The target is the bacterial redox-sensing transcriptional repressor Rex.

Target sequence: MRNGAIPDIVIRRLPIYVRTLRRLAVAGVDNVSSEELATHLGVTAAQIRRDLSFFGRFGKQGKGYDVRHLIEEITRILHLDRTWDVALVGFGRLGQAIAHYRGFEEDGFRIAAIFDHNPDHIGQVVNGVVVLPDYQIESVVRESGIKIGIIAVPADAAQQVADQLIAGGVRAILNYAPVILRLPPGIWMREIDPTSALQSLTYYLEPAPVPDSVLSPGSFTTSWPGSNGGGTPGTTRS

Starting minibinder sequence: MTLRELLELVAGMTYEEAAAYHDKVLARYKELQAEGRPEDEATLRALEGMLLIIAVFIYLKASGVTDYSPFLNN

The predicted pose of the binder on its target:
């Protein structure tokens, strides 16, 4: 099979599949059909099979997917069977929450460097990592071989921070700042438009409402940080 | 507190209320972390998740978002 160019949208869906599968595993589900998995994801069973086919055969005909095996395989596909060091820039409330959240390390990402410009933050220690002045971004990232950066600074500082990260050798950026970054070729980026990003993420956390005669709500319900399924969106106001 | 309860609580806050709430949760987190007791590990993990969710809502409020209904199933 030729896989010269896998569509980015397929790659973006894989972590969502893993998150849902992990909730099912916690709920004691050992096997799931593509149809059952689709009800949790708001996509069709055919879409799930098509996405996974880019990477080989995972399902067993008539049997569906072994939940833990599929988690392991997608983890390997995403190169998350190793730990990736991450540089975090911005130690405001969002940066502090990111730095303290040990769930990232369980998912293969370790915050190995933290930077801020605020003298009140510089010198603080989080999980053994000292908050450094932001003028050290390029040198520390280069010396540490860090390939991944998170931008959690205000919009007016985000481009300069991105330039410093890239100059140090970062090749992948998660940008929380509400600005579109201009990046050279070969730099991969995920932007978080806070409204759109959360709205699209919450869509994937719960399946679309369906008639009760179709669904079995049992072991597929809420876990931390998951939410209960089956809600109807409220009225929009301006 | 469940995830839904947290989302509803923070969505209903002003920016200043959410900031103050974040700071209280962070202070409690640091207090428990400094004590280092193994029995507090589950609580520390829950507080870490809460801090991340609260911080995202503070960011949304600072960006001018006022409609949180897509997150609340309302």
């Amino acid at each position: 099979m030729r896989n010269g160019a896998i569509p980015d949208i397929v790659i973006r869906r894989l972590p969502i599949y893993v998150r849902t599968l992990r909730r099912l595993a916690v709920a004691g589900v050992d096997n799931v059909s593509s149809e059952e998995l689709a009800t949790h994801l708001g996509v069709t069973a055919a879409q799930i099979r098509r996405d996974l086919s880019f990477f080989g055969r995972f399902g067993k005909q008539g049997k569906g997917y072994d939940v833990r095996h599929l988690i392991e395989e997608i983890t390997r596909i995403l190169h998350l069977d190793r730990t990736w060091d991450v540089a975090l820039v911005g130690f405001g409330r969002l940066g502090q929450a990111i730095a303290h959240y040990r769930g990232f390390e369980e998912d293969g990402f370790r915050i190995a460097a933290i930077f801020d410009h605020n003298p009140d933050h510089i010198g603080q220690v989080v999980n053994g990592v000292v908050v450094l002045p932001d003028y050290q971004i390029e040198s520390v990232v280069r010396e540490s071989g860090i390939k991944i950066g998170i931008i959690a600074v205000p919009a007016d500082a985000a481009q300069q921070v991105a330039d410093q990260l890239i100059a140090g050798g970062v090749r992948a950026i998660l940008n929380y700042a509400p600005v579109i970054l201009r990046l050279p070729p070969g730099i991969w980026m995920r932007e978080i438009d806070p409204t759109s990003a959360l709205q699209s993420l919450t869509y994937y956390l719960e399946p679309a409402p369906v008639p009760d005669s179709v669904l079995s709500p049992g072991s597929f319900t809420t876990s931390w940080p998951g939410s209960n399924g089956g809600g109807t969106p409220g009225t929009t106001r301006s | 507190m469940t995830l839904r309860e947290l989302l509803e609580l923070v969505a209903g806050m002003t920016y200043e209320e959410a900031a103050a709430y974040h700071d209280k949760v962070l202070a409690r987190y640091k207090e428990l972390q400094a004590e280092g007791r193994p029995e507090d590990e589950a609580t520390l993990r829950a507080l870490e998740g809460m801090l991340l969710i609260i911080a995202v809502f503070i960011y949304l409020k600072a960006s001018g978002v006022t409609d949180y209904s897509p997150f609340l199933n309302n």

All structures and binding outcomes here are computed predictions, and none has been measured.

## Candidate 1

Binder K30 grazes target H100 and Q124, while T66 has no steady partner. Do K to N at position 30 and T to W at position 66 make a stronger or weaker binder?

Prediction: Weaker. No reliable pose emerges to explain why, and the starting design remains the current lead.

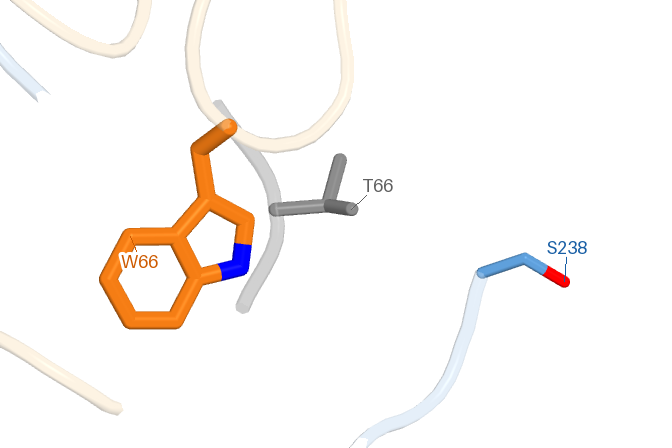
T to W at position 66, overlaid on the earlier pose with target S238, shows the old side chain in gray, the new in orange and the target in blue. Here and below, any dashes link polar atoms that lie close in one sampled model; the text follows the consensus of the predictions, so the two can differ.

## Candidate 2

Does changing that same lightly engaged lysine alone, K to Y at position 30, favour binding or disfavour it?

Prediction: Disfavours it. The binder's placement is uncertain, leaving the cause open.

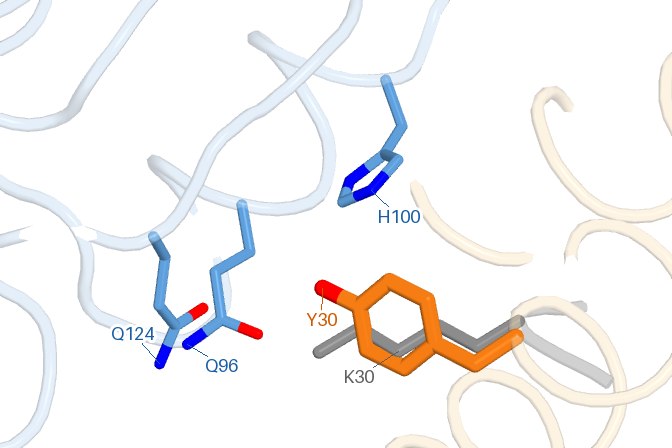
K to Y at position 30, with target Q96, H100 and Q124.

## Candidate 3

Binder E48 lies against target H100, Y101 and R102, forming a salt bridge with R102 and a hydrogen bond to its backbone. Binder Y59 hydrogen-bonds to the backbone of target Y176 and touches P178 and P194. Are E to D at position 48 and Y to E at position 59 favourable or unfavourable together?

Prediction: Very unfavourable. No dependable pose is found. The shorter aspartate may not reach R102, but either mutation could be responsible.

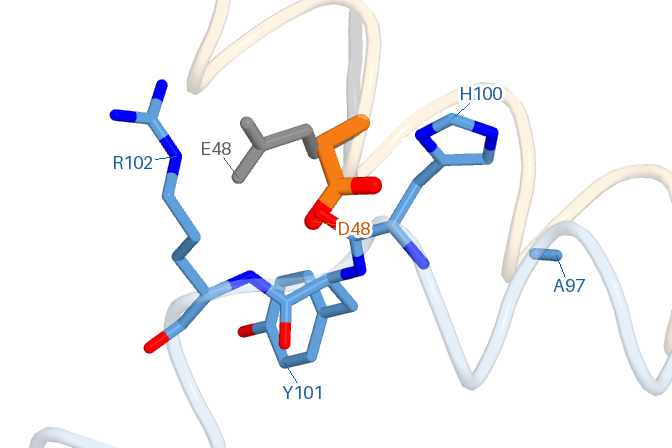
E to D at position 48, overlaid on the earlier pose with target H100, Y101 and R102.

## Candidate 4

E to R at position 48 reverses the charge facing target R102. Is this binder stronger or weaker than the current lead?

Prediction: Weaker. Its pose is unresolved, though repulsion between the two arginines is a plausible cause.

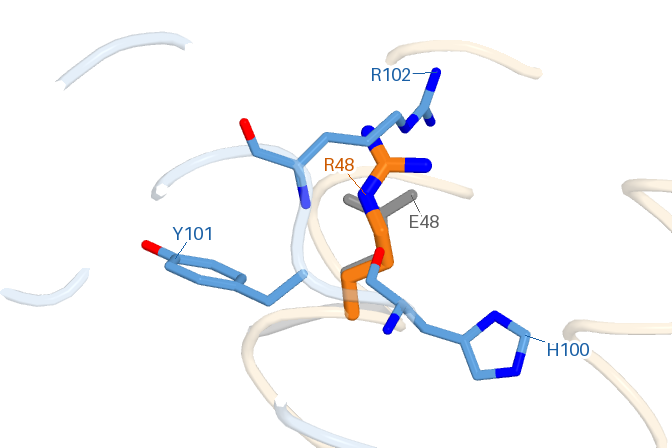
E to R at position 48, overlaid on the earlier pose with target H100, Y101 and R102.

## Candidate 5

On the binder's third helix, V56 touches target L198, and S63 skims target P178 and P194. Do V to L at position 56 and S to R at position 63 favour binding or disfavour it?

Prediction: They favour it, and both carry forward. The pose shifts, with L56 meeting target A197, L198 and L201, and R63 resting against P178. Fuller hydrophobic packing may help, though neither mutation is tested alone.

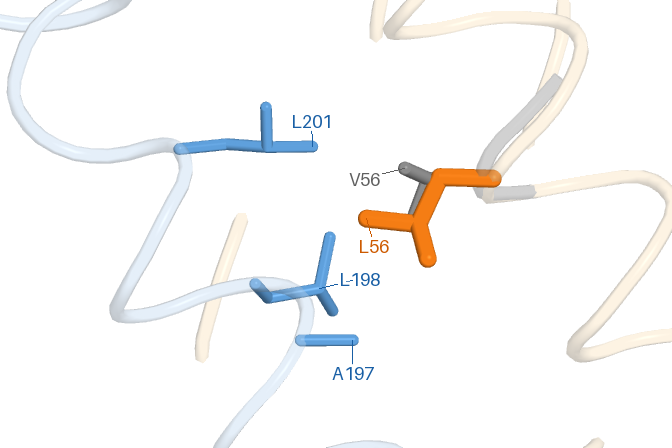
V to L at position 56, with the old binder overlaid on the new pose beside target A197, L198 and L201.

## Candidate 6

Binder L56 now sits among those nonpolar target residues. Is L to H at position 56 favourable or unfavourable for binding?

Prediction: Very favourable, making this the current lead. The binder shifts again, and H56 hydrogen-bonds to target Y176 while touching L198 and L201. Histidine probably suits this patch because its ring both fills space and offers the tyrosine a polar partner.

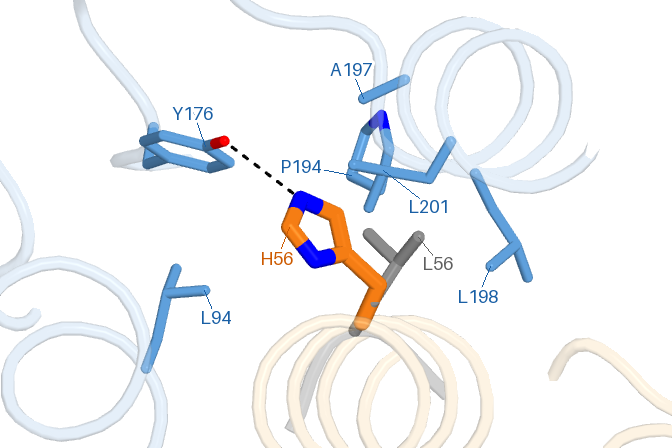
L to H at position 56, with target Y176, L198 and L201.

## Candidate 7

Binder R28 touches target V214, and E48 still pairs with target R102. Do R to E at position 28 and E to L at position 48 give a stronger or weaker binder?

Prediction: Much weaker. The complex cannot be modelled with confidence. Leucine's inability to form the salt bridge probably matters, although position 28 may contribute.

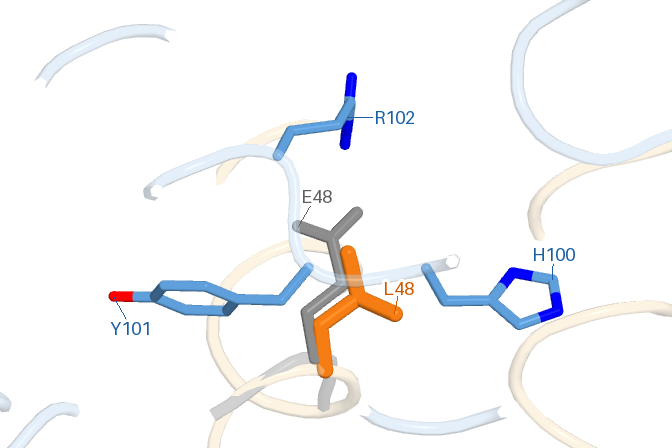
E to L at position 48, overlaid on the earlier pose with target H100, Y101 and R102.

## Candidate 8

Binder D40 makes no lasting contact with Rex. Does D to Q at position 40 favour binding or disfavour it?

Prediction: Neither, it seems, so it is not kept. Q40 also lacks a steady partner, which may explain the indifference.

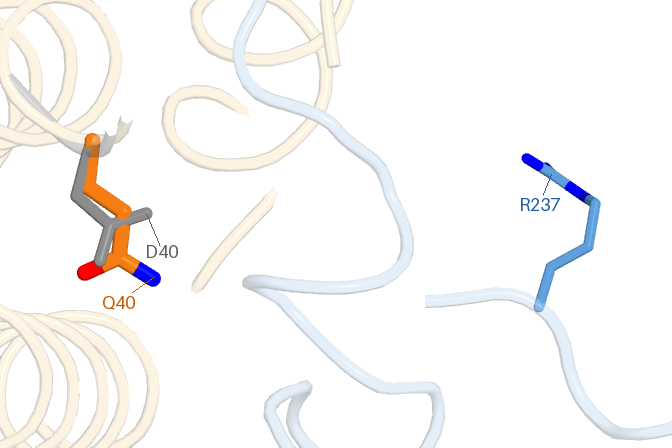
D to Q at position 40, with target R237.

## Candidate 9

E to P at position 48 replaces the glutamate holding target R102. Is this favourable or unfavourable?

Prediction: Unfavourable. P48 touches only target Y101, and binder E41 also loses its salt bridge to R102. Proline may disturb the helix, but the loss of glutamate's reach or charge fits every substitution tried here.

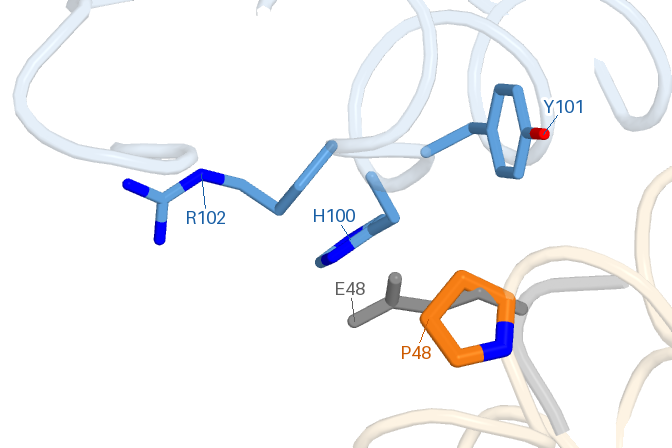
E to P at position 48, with target H100, Y101 and R102.

## Candidate 10

Binder Y59 hydrogen-bonds to the backbone of target Y176 and touches P194, while binder F71 meets target T195, L198 and Q199. Do Y to E at position 59 and F to V at position 71 make binding stronger or weaker?

Prediction: Stronger, and both join the current lead. E59 contacts target L94 and P194, V71 retains L198, and binder R63 takes over the backbone bond to Y176. That handover may help, though the mutations' effects cannot be separated. E59 also appears in candidate 3, which suggests that D48 is the problem there.

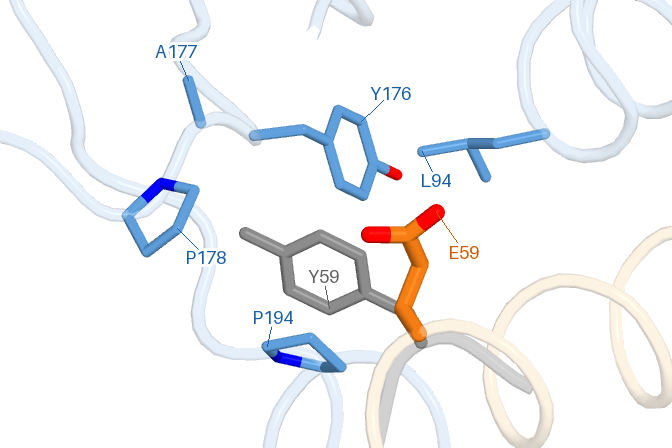
Y to E at position 59, with target L94, Y176, P178 and P194.

## Candidate 11

Binder L26, on the second helix, leans against target Q96. Does L to M at position 26 favour binding or disfavour it?

Prediction: Apparently neither, and leucine stays. M26 reaches target H100 as well as Q96, but the added contact brings no evident gain.

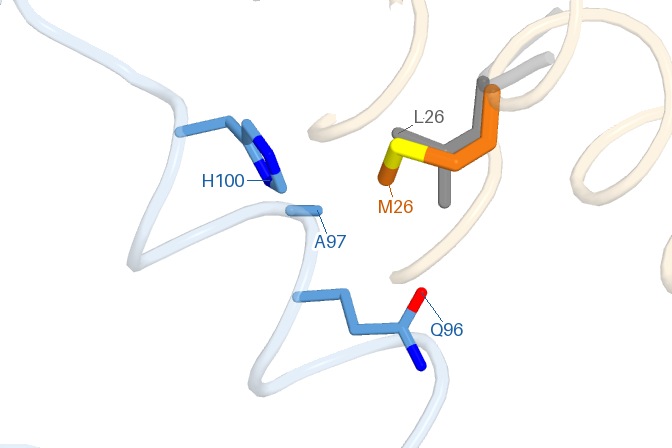
L to M at position 26, with target Q96, A97 and H100.

## Candidate 12

Binder H22 hydrogen-bonds to the backbone of target R93. Binder R45 forms a salt bridge with target E106 but sits near the like-charged R102. With H to F at position 22 and R to K at position 45, is binding stronger or weaker?

Prediction: About on par, so neither is adopted. F22 touches target R93 and A97 without the hydrogen bond, and K45 hardly reaches R102 or E106. New packing and reduced repulsion may offset the lost polar bonds.

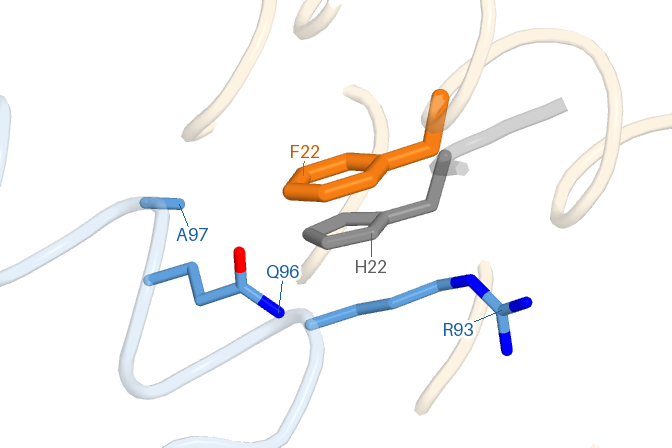
H to F at position 22, with target R93, Q96 and A97.

## Candidate 13

Binder A46 brushes target A208 and V210, and I53 rests on target L198 and L205. Are A to I at position 46 and I to L at position 53 favourable or unfavourable?

Prediction: Neither; the pair looks neutral and is left behind. I46 meets target A208 and P209, and L53 keeps the same partners. Contacts lost elsewhere, with target Q96, V210 and V214, may cancel any benefit.

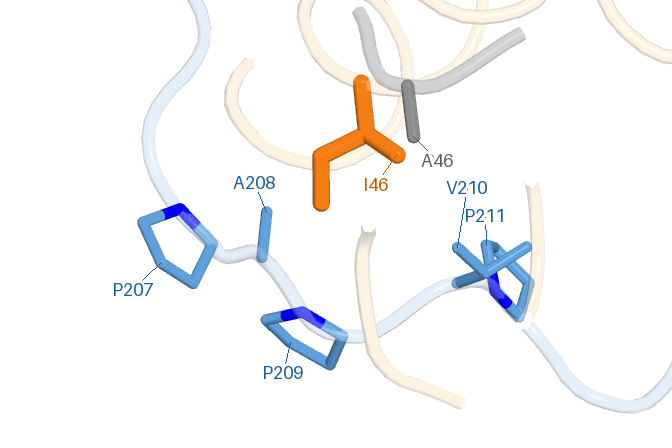
A to I at position 46, with target A208, P209 and V210.

## Candidate 14

Binder A55 touches target L94, while H56 hydrogen-bonds to target Y176 amid P194, L198 and L201. Do A to V at position 55 and H to F at position 56 favour binding or disfavour it?

Prediction: They disfavour it. V55 adds target R93 and A97, and F56 adds L94 and A197 but loses the hydrogen bond. Binder H22 also loses its bond to R93. The broader packing seems not to repay these losses.

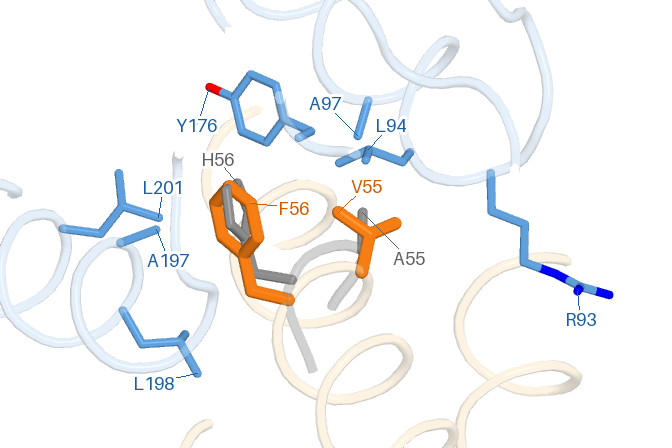
A to V at position 55 and H to F at position 56, with target R93, L94, A97 and Y176.

## Candidate 15

Binder A55 sits against target L94, and the terminal N74 hydrogen-bonds to target T202 and the backbone of Q199. Are A to V at position 55 and N to M at position 74 favourable or unfavourable?

Prediction: Unfavourable. M74 touches target Q199 and Y203 but makes neither bond. V55 again reaches target R93 and A97, while binder H22 loses its R93 bond and L51 its A97 contact. Both valine candidates share these losses, hinting at crowding, though valine is never tested alone.

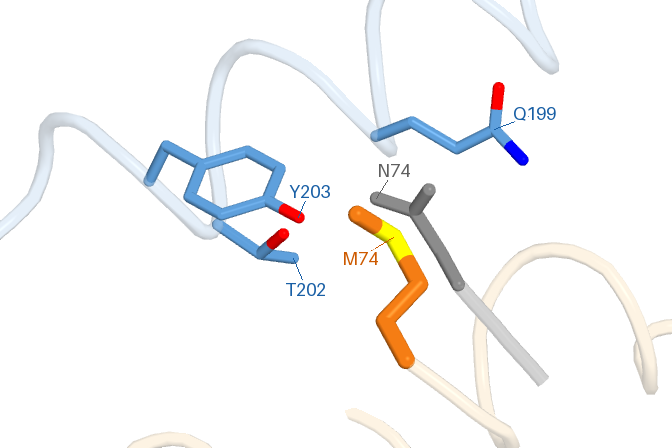
N to M at position 74, with target Q199, T202 and Y203.

## What the predictions favour

Candidate 10 is the best overall, with predicted binding far better than the start's. It differs from the start by H56, E59, R63 and V71.

Final sequence: MTLRELLELVAGMTYEEAAAYHDKVLARYKELQAEGRPEDEATLRALEGMLLIIAHFIELKARGVTDYSPVLNN

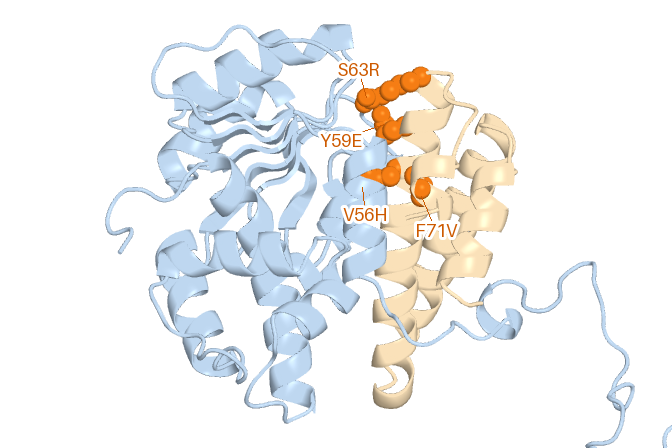
The final complex, with Rex in pale blue, the binder in pale orange and side chains that differ from the start as orange spheres.

The binder's third helix carries much of the modelled interface. The clearest preferences are glutamate at position 48, with the charge and length to hold target R102, and histidine at position 56, which hydrogen-bonds to target Y176 within a hydrophobic patch. Nonpolar binder residues at positions 52 and 53 cover target A97, I98, L198 and L201. Binder E59, R63 and V71 are supported only as parts of paired mutations.

More tentatively, the predictions favour a small residue at binder position 55 and a hydrogen-bonding one at position 74. They disfavour replacing E48 or, for unclear reasons, K30, and they offer no reward for trading hydrogen bonds for hydrophobic bulk.